Engineer: How does an antibody grip a site where small residues and exposed backbone lie among charged side chains? The target is a heavy-metal-associated domain-containing protein from Methanosarcinaceae.

Target sequence: MTEDTIRIEGMACGHCQATVDKAIKSVNGVQDVNVDLENKQATVTYDPATASLDEIKSAVSNAGYTVVE

Starting Fv, numbered sequentially along each chain: VH: EVQLQQSGPELVKPGASVKISCKASGYTSTNLNINWMKQSPEKSLEWIGEIGSGPVEDTDNQKFKAKATLTVDKSSSTAYMQLKSLTSEDSAVYYCARNSYAYWGQGTSVTVSS VL: DIVLTQSPASLAVSLGQRATISCRASESLLYKNNYGLQWYQQKPGQPPKVLIYAAKLLQSGVPARFSGSGSGTDFSLNIHPVEEDDIAMYFCQQDYDDVLTFGGGTKLEIK

The predicted pose of the binder on its target:
């Protein structure tokens, strides 16, 4: 298992936590997600053999948020 | 910068239909998720629904199901709302918004008059 | 649907003083450790502008004299010190439920 943190802009709502959480969890191989609205980031635990950080970032972008590189 | 540009004001007769556009620009996401709101002349706000071109599930307010049809054209980054069978109760300013309401269009005034 | 009741409907506050606007929800807005409650400012002829999200978090570019507080069903927007630019309508809005709802609004004036 690998743990990575991604920075996310545009989370300006209470429901944004649930939306980003759901989007990241839809990626096969993701075990756990912690969305932090105050610090504008998500910490993701995933199996690197099954999922990639790029797939996780794409899921966030497809949900309408901006991943900061 | 992120911008939402709505189509211009509409003056229409009862029973007609109108289609309002909301064009998004200034961000890198390939998907477009747009919320629509109605603001009555008494300044109350009502959520109509959300439409998207990505994996986020669409949600609608059942109150507006027969009145409003939401569509999106991903290739032009434009969302649309069609209001049908218009009555004076539909006279309002209609807004589109993105990113859970951080970015709002300028509003489209719809006036239904006999 | 979740009903949001704002109070007062209008208030007049002297420059430099504190304005407090209340929003009461018909059910709890708690999602994990955050609340699905936003505060908006709307000036005539303009769309609403988000000030506070998740009950307490200040939107980027919004002055620190705006603050949000509350929990469960009872929430407040505070403006201190009140400035001339703050003359506007203020709305709370919940996104806890699948059907989004807004409060009825509060008009702020300077006396």
């Amino acid at each position: 298992m690998t743990e990575d943190t991604i920075r996310i802009e545009g989370m300006a709502c209470g429901h944004c936590q649930a939306t980003v959480d759901k989007a990241i969890k839809s990626v096969n191989g993701v075990q756990d997600v912690n969305v932090d609205l105050e610090n504008k980031q998500a910490t993701v635990t995933y199996d690197p053999a099954t999922a990639s950080l790029d797939e996780i970032k794409s899921a966030v972008s497809n949900a309408g948020y901006t991943v900061v590189e | 910068e992120v911008q939402l540009q709505q189509s211009g004001p509409e003056l229409v007769k009862p029973g007609a239909s109108v289609k309002i556009s909301c064009k998004a620009s200034g961000y890198t996401s390939t998907n477009l998720n747009i919320n629509w709101m109605k603001q009555s002349p008494e300044k109350s706000l009502e959520w109509i629904g959300e439409i998207g071109s990505g994996p986020v599930e669409d949600t609608d307010n059942q109150k507006f199901k027969a009145k409003a049809t939401l569509t999106v054209d991903k290739s032009s980054s434009t969302a649309y709302m069609q209001l049908k069978s218009l009555t004076s109760e539909d006279s309002a300013v209609y807004y589109c918004a993105r990113n859970s309401y951080a970015y709002w269009g300028q509003g489209t005034s719809v006036t239904v008059s006999s | 649907d979740i009903v949001l009741t704002q109070s007062p409907a209008s208030l007049a506050v002297s420059l430099g003083q504190r304005a407090t606007i209340s929003c009461r929800a018909s059910e709890s807005l708690l999602y994990k450790n955050n609340y699905g409650l936003q505060w908006y400012q709307q000036k005539p002829g303009q769309p609403p502008k988000v000030l506070i999200y998740a009950a307490k978090l200040l939107q980027s570019g919004v002055p620190a004299r705006f603050s949000g507080s509350g929990s469960g069903t009872d929430f407040s927007l505070n403006i201190h010190p009140v400035e001339e630019d703050d003359i506007a309508m203020y709305f709370c809005q919940q996104d806890y439920d699948d059907v989004l709802t807004f409060g009825g609004g509060t008009k702020l004036e300077i006396k």

Analyst: All structures and outcomes here are a model's predictions, plausible but unverified.

Engineer: The first trial makes heavy-chain Asn33 to Trp and light-chain Tyr53 to Phe. Asn33 hydrogen-bonds to target Ala63's backbone; framework Tyr53 rests against target Ala12 and Cys13. Before I order this, does it hurt binding?

Analyst: No, it is predicted to be essentially neutral. Trp loses the bond, while Phe keeps the packing and adds target Met11, so the ring seems sufficient here. The start remains our reference, the design each trial builds on until something beats it.

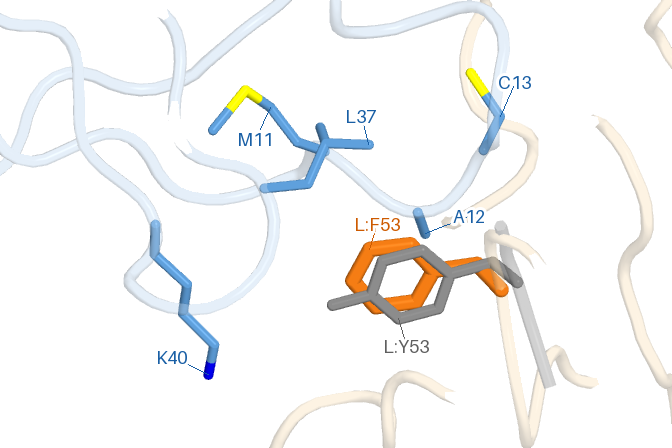
Light-chain Tyr53 to Phe near target Met11, Ala12 and Cys13, with the old side chain gray, the new orange and the target blue. Throughout, dashed lines are the polar contacts of just the one model drawn; the text counts only contacts that most of the models share.

Engineer: Would heavy-chain Asn99 to Val with light-chain Gln59 to Ser be a step backward? The originals graze target Gly64 and Ala12, respectively.

Analyst: No, in the model it is more like standing still. Val meets target Tyr65 and Ser makes no lasting contact.

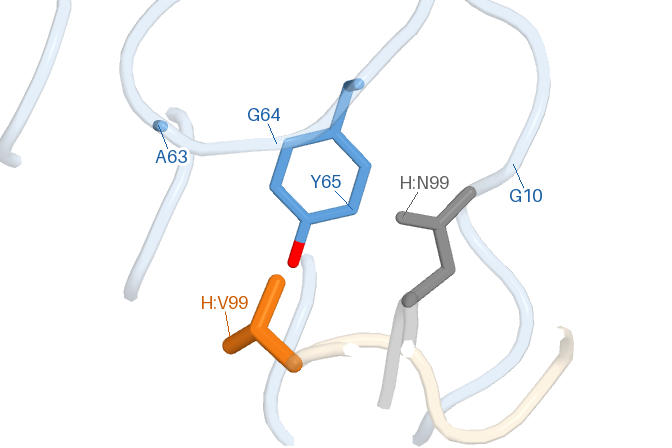
Heavy-chain Asn99 to Val near target Gly64 and Tyr65.

Engineer: Judge heavy-chain Asn33 to Pro with light-chain Gly36 to Lys, Leu57 to Ala and Asp95 to Thr. On the target, Asn33 bonds to Ala63, Gly36 brushes Gly14, Leu57 covers Leu37 and Glu38, and Asp95 bonds to the Gly14 and His15 backbone. Does binding drop?

Analyst: Yes, predicted binding drops sharply. No reliable arrangement emerges, so contacts cannot explain why.

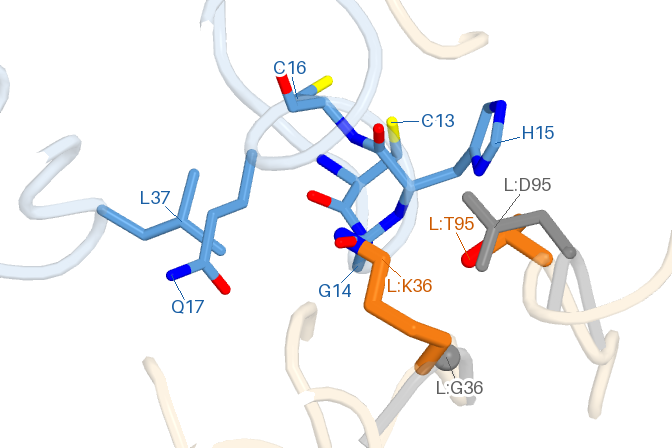
Light-chain Asp95 to Thr and Gly36 to Lys, overlaid on the earlier pose near target Gly14 and His15.

Engineer: Do heavy-chain Asp58 to Arg and Ala102 to Asp make the association less stable? Asp58 has no lasting contact; Ala102 grazes target Ala12.

Analyst: No, the modelled association becomes far more stable, making this the reference. Arg58 lies against target His15, and Asp102 against target Ala12 despite the like-charged Glu9 nearby. Heavy-chain Thr28 and Ser29 gain contacts along target Gly64 to Thr66, though heavy-chain Arg98 loses a backbone bond. Broader contact may explain it, but neither replacement is isolated.

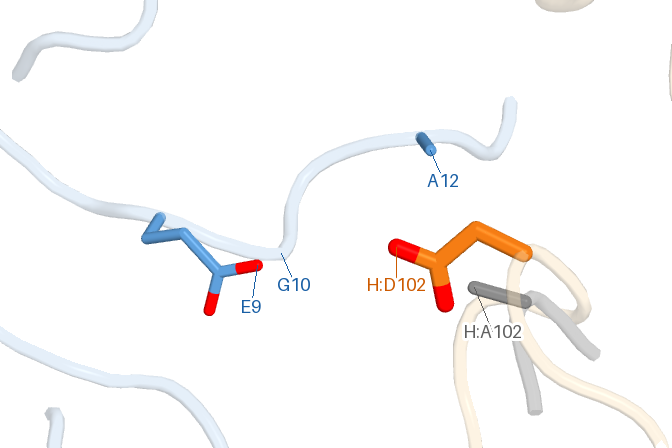
Heavy-chain Ala102 to Asp near target Glu9 and Ala12.

Engineer: Would heavy-chain Asp102 to His, by target Glu9 and Ala12, with light-chain Leu57 to Ile, by target Leu37 and Glu38, disrupt binding?

Analyst: Yes, predicted binding weakens. Ile keeps its partners, but His disengages and heavy-chain Thr30 loses bonds to target Ser61. Those losses apparently outweigh any relief from charge repulsion.

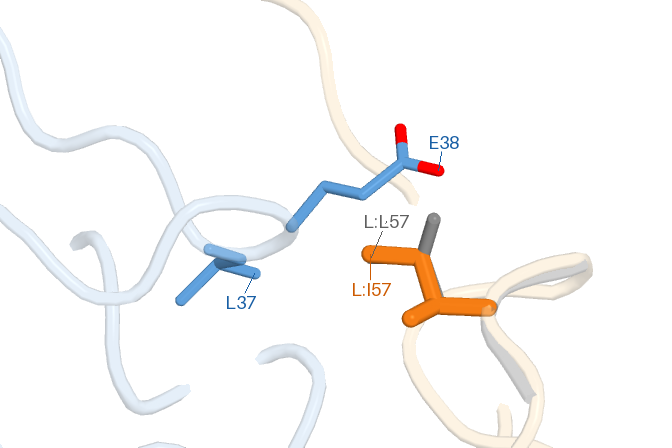
Light-chain Leu57 to Ile near target Leu37 and Glu38.

Engineer: Are light-chain Tyr31 to Gly and Asn34 to Asp favourable? In CDR-L1, Tyr31 covers target Gln17 and Ala18; Asn34 bonds to target Gln17 and touches Leu37.

Analyst: No, they are computed to be strongly unfavourable. Gly offers no contact and Asp only skims Gln17, suggesting this loop loses its hold on the target helix.

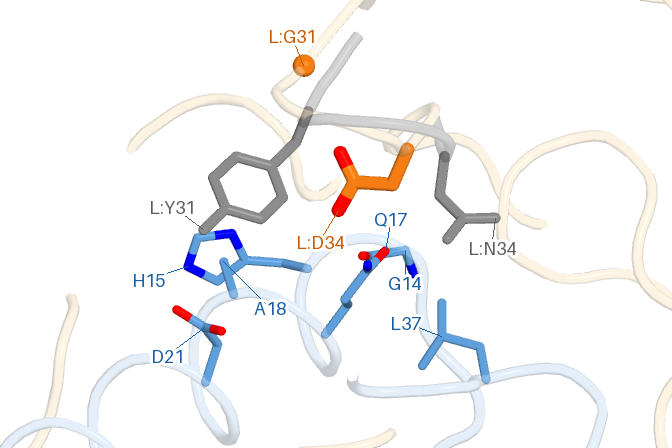
Light-chain Tyr31 to Gly and Asn34 to Asp near target Gln17 and Ala18.

Engineer: Do light-chain Asn33 to Leu and Gln38 to Thr hurt? Asn33 bonds to target Gln17; Gln38 touches target Cys13 and bonds to Gly14's backbone.

Analyst: Yes, binding is expected to suffer. Both positions lose contact, plausibly because Leu's side chain cannot hydrogen-bond and Thr is too short.

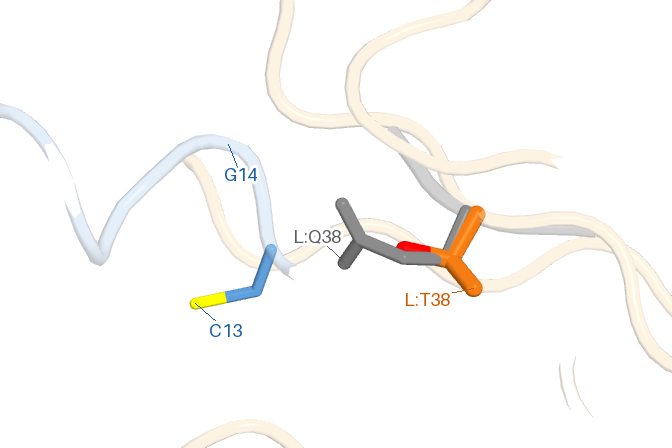
Light-chain Gln38 to Thr near target Cys13 and Gly14.

Engineer: Take heavy-chain Glu57 to Tyr and Arg58 to Thr, with light-chain Tyr31 to Val and Tyr96 to Asn. Glu57 bonds to target His15 and Thr19 and pairs with Lys22. Arg58 and, faintly, Tyr96 touch target His15; Tyr31 covers target Gln17 and Ala18. A step backward?

Analyst: Yes, modelled binding worsens greatly. Only Val keeps even glancing contact, so the target helix probably loses support from both chains.

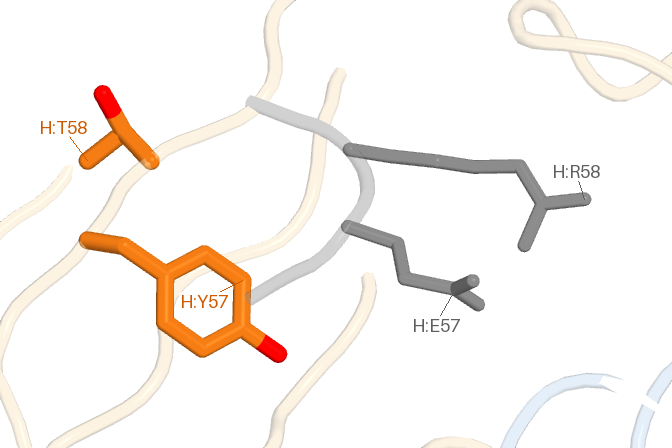
Heavy-chain Glu57 to Tyr and Arg58 to Thr, with the old binder overlaid on the new pose and no target residue close enough to draw.

Engineer: Judge heavy-chain Asn33 to Asp and Asn99 to Asp. Asn33 now skims target Ala63 and Gly64, while Asn99 bonds to Ala63's backbone. Does binding drop?

Analyst: Yes, steeply in the prediction. Asp33 still skims Ala63, but Asp99 switches to target His15. Asp cannot donate hydrogen bonds as Asn does, so it may suit backbone carbonyls poorly.

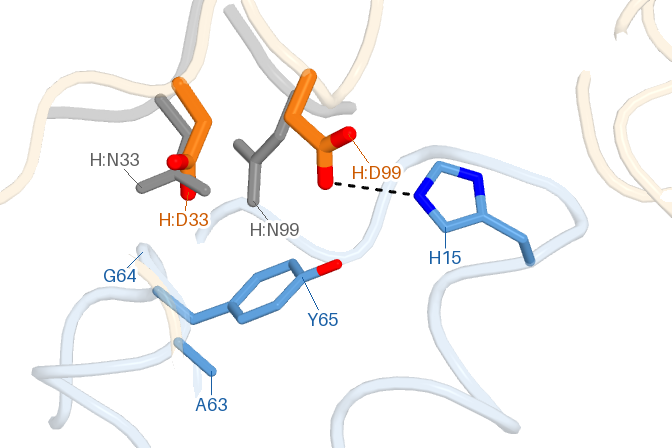
Heavy-chain Asn33 to Asp and Asn99 to Asp near target His15 and Ala63.

Engineer: Consider heavy-chain Glu57 to Gly, Arg58 to Asp and Tyr101 to Phe, with light-chain Gly36 to Ala. The first two hold the target's His15 region, Tyr101 meets target Cys13, and Gly36 brushes target Gly14. Is association less stable?

Analyst: Yes, it is predicted to be much less stable. Ala settles against Gly14, but all three heavy-chain positions disengage. Losing the CDR-H2 pair, Glu57 and Arg58, is again a likely cause.

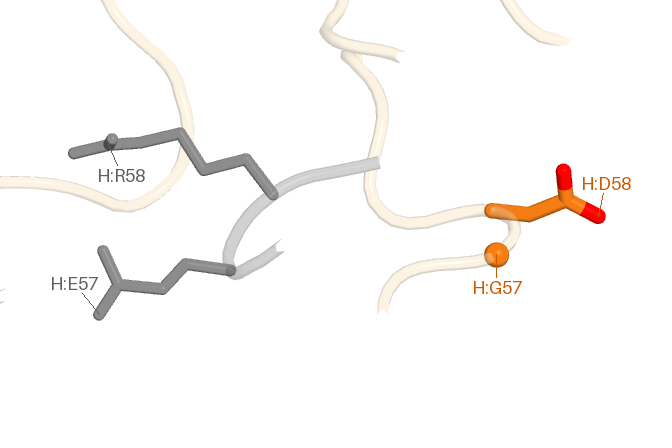
Heavy-chain Glu57 to Gly and Arg58 to Asp, with the old binder overlaid on the new pose and no target residue within drawing range.

Engineer: Would heavy-chain Arg58 to Leu with light-chain Asn34 to Ile, Leu57 to Ile and Asp95 to Glu disrupt binding? Together the originals contact target Gly14, His15, Gln17, Leu37 and Glu38.

Analyst: Yes, severely, according to the model. It finds no dependable placement, leaving the cause unresolved.

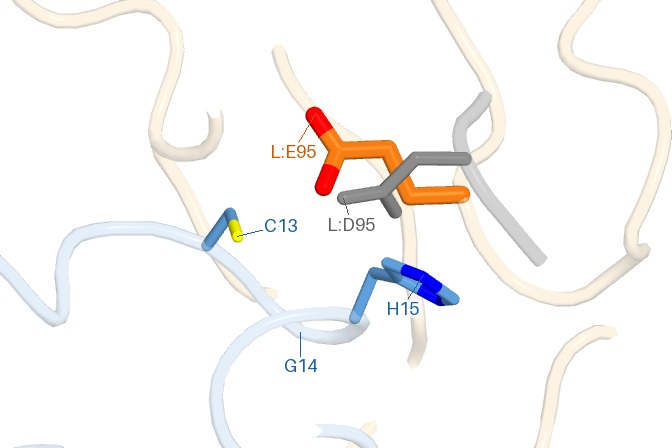
Light-chain Asp95 to Glu near target Gly14 and His15.

Engineer: Are heavy-chain Asn33 to Trp and Ser100 to Gly, with light-chain Asn34 to Ser and Ala54 to Val, favourable? Ser100 bonds to target Gly10's backbone and touches Ala12 and Cys13. Asn34 holds target Gln17 and Leu37; Asn33 and Ala54 only graze the target.

Analyst: No, the prediction is highly unfavourable. Trp gains a bond to target Asn62's backbone, but Gly and Val make only faint contacts and Ser34 none. The lost polar contacts may outweigh that gain.

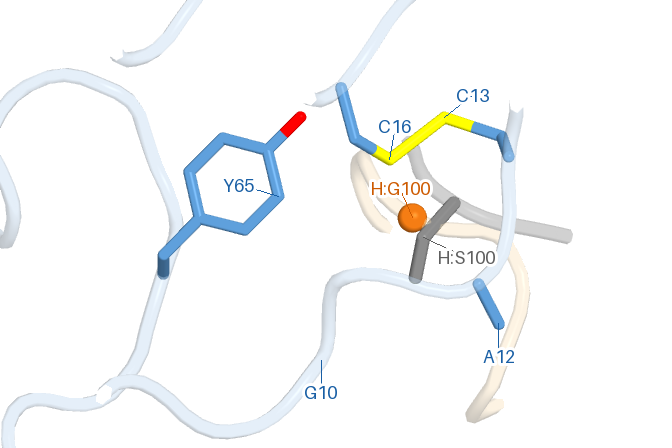
Heavy-chain Ser100 to Gly near target Gly10, Ala12 and Cys13.

Engineer: Do heavy-chain Ser100 to Thr and Tyr101 to Leu, with light-chain Asn33 to Pro and Leu57 to Ser, hurt? The first pair contacts target Gly10, Ala12 and Cys13, the second target Gln17, Leu37 and Glu38.

Analyst: Yes, predicted binding suffers badly. The complex is too uncertain to blame any one replacement.

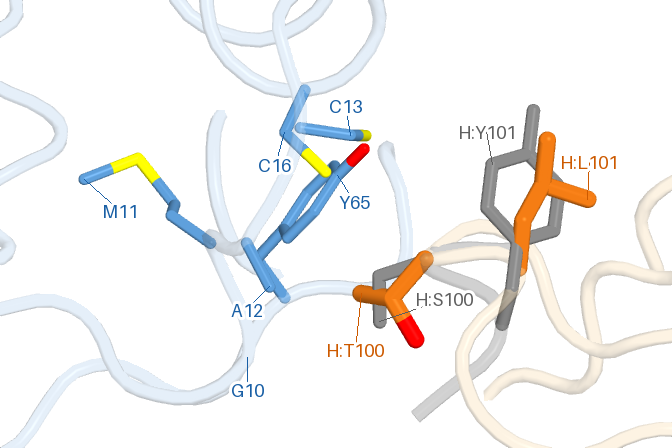
Heavy-chain Ser100 to Thr and Tyr101 to Leu near target Gly10, Ala12 and Cys13.

Engineer: Would heavy-chain Asn99 to Ile with light-chain Tyr35 to Phe be a step backward? Asn99 bonds to target Ala63's backbone; Tyr35 brushes target Gly14.

Analyst: No, a predicted step forward, and the new reference. Ile nestles against target Gly64 and Tyr65, Phe still brushes Gly14, and heavy-chain Thr30 trades packing for bonds to target backbone. Nonpolar bulk may help, although the earlier Val variant reaches Tyr65 without a gain, and Phe could contribute.

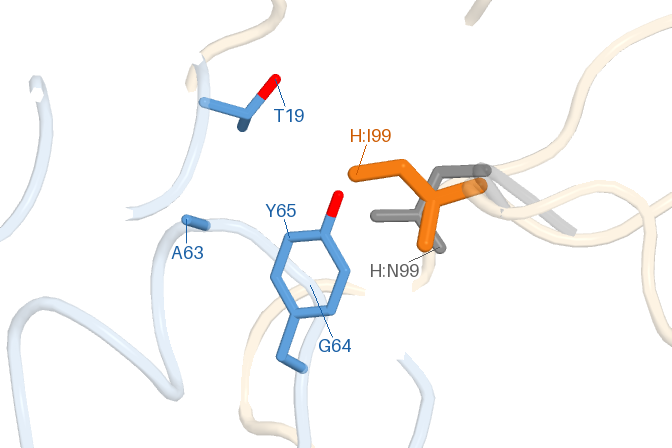
Heavy-chain Asn99 to Ile near target Gly64 and Tyr65.

Engineer: Judge heavy-chain Thr28 to Ser and Glu57 to Ile. Thr28 bonds to target Thr66, Glu57 to target His15 and Thr19. Does binding drop?

Analyst: Yes, computed binding drops. Ser preserves its bond, while Ile touches Thr19 with neither of Glu's bonds, suggesting packing alone is insufficient.

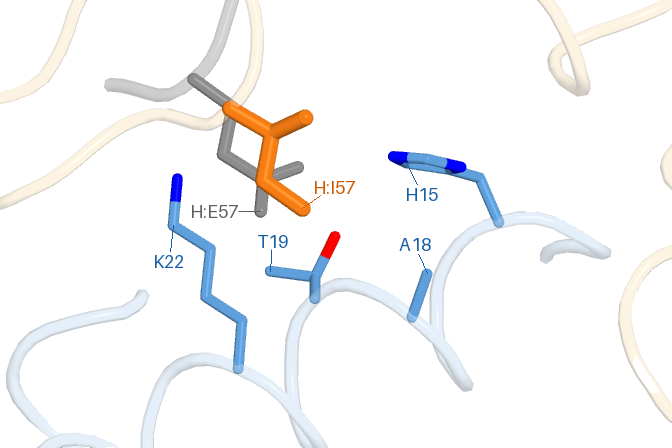
Heavy-chain Glu57 to Ile near target His15 and Thr19.

Engineer: Does heavy-chain Glu57 to Leu with light-chain Tyr53 to Phe destabilize the association? Glu57 has those same bonds; Tyr53 covers target Ala12 and Cys13 and now bonds to target Lys40.

Analyst: Yes, modelled stability falls. Both keep their packing but lose their hydrogen bonds. Since Phe appears earlier in a neutral trial, Leu is the likelier cause, though the Lys40 bond may now matter.

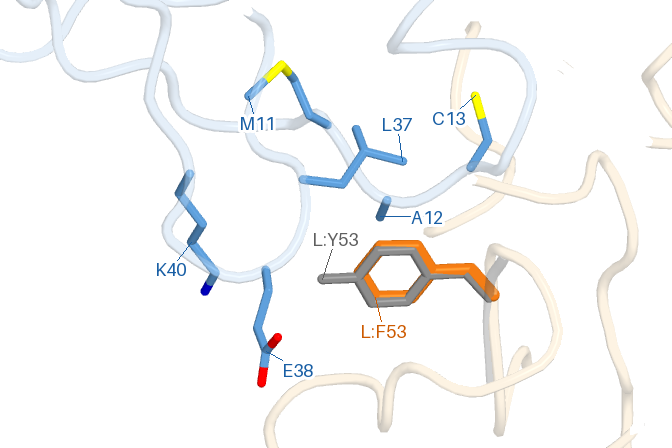
Light-chain Tyr53 to Phe near target Ala12, Cys13 and Lys40.

Engineer: Would heavy-chain Asn33 to Arg, Val56 to Ile and Tyr101 to Phe, with light-chain Leu57 to Tyr, disrupt binding? Asn33 skims target Ala63, Val56 has no stable partner, Tyr101 meets target Cys13, and Leu57 covers target Leu37 and Glu38.

Analyst: No, they enhance predicted binding and become the reference. Arg bonds to Ala63's backbone, Tyr57 keeps Leu's partners, and Ile and Phe make no lasting contact. Light-chain Gln59 gains a bond to target Lys40. The added bonds may explain the gain, but credit belongs to the set.

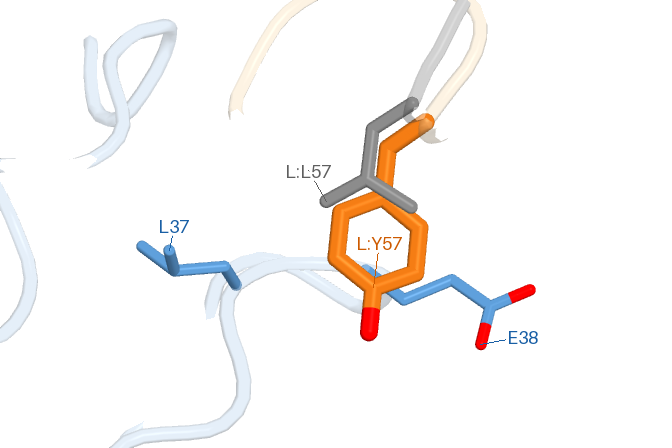
Light-chain Leu57 to Tyr near target Leu37 and Glu38.

Engineer: Which design is best overall?

Analyst: That one, predicted to bind far better than the start. It carries heavy-chain Arg33, Ile56, Arg58, Ile99, Phe101 and Asp102, plus light-chain Phe35 and Tyr57.

Final sequence: VH: EVQLQQSGPELVKPGASVKISCKASGYTSTNLRINWMKQSPEKSLEWIGEIGSGPIERTDNQKFKAKATLTVDKSSSTAYMQLKSLTSEDSAVYYCARISFDYWGQGTSVTVSS VL: DIVLTQSPASLAVSLGQRATISCRASESLLYKNNFGLQWYQQKPGQPPKVLIYAAKYLQSGVPARFSGSGSGTDFSLNIHPVEEDDIAMYFCQQDYDDVLTFGGGTKLEIK

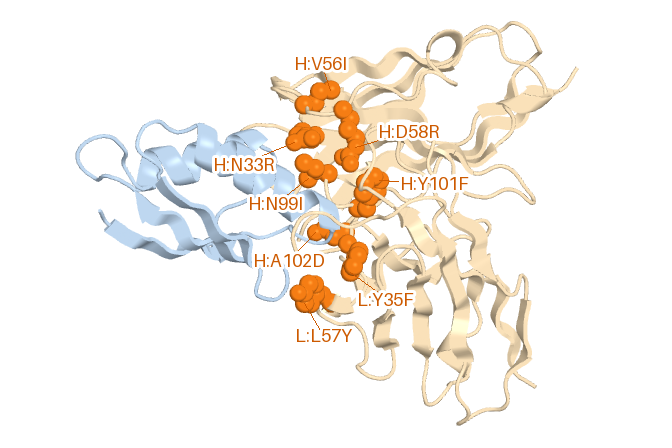
The final complex, with the target pale blue, the binder pale orange and changed side chains as orange spheres.

Engineer: What does this target want from a binder?

Analyst: The predictions favour hydrogen bonds to its exposed backbone, from heavy-chain Thr30, Arg33 and Ser100 and light-chain Gln38 and Asp95. Along the target helix bearing His15 and Gln17, they favour heavy-chain Glu57's carboxylate beside the long Arg58, and the light-chain Asn33 and Asn34 amides beside Tyr31's ring. Nonpolar heavy-chain Ile99 and aromatic light-chain Tyr53 and Tyr57 add packing.

They disfavour nonpolar residues at heavy-chain 57, paired acids at heavy-chain 33 and 99, and stripping CDR-L1 of its contacting groups. Because every trial combines replacements, each single-position preference remains an inference.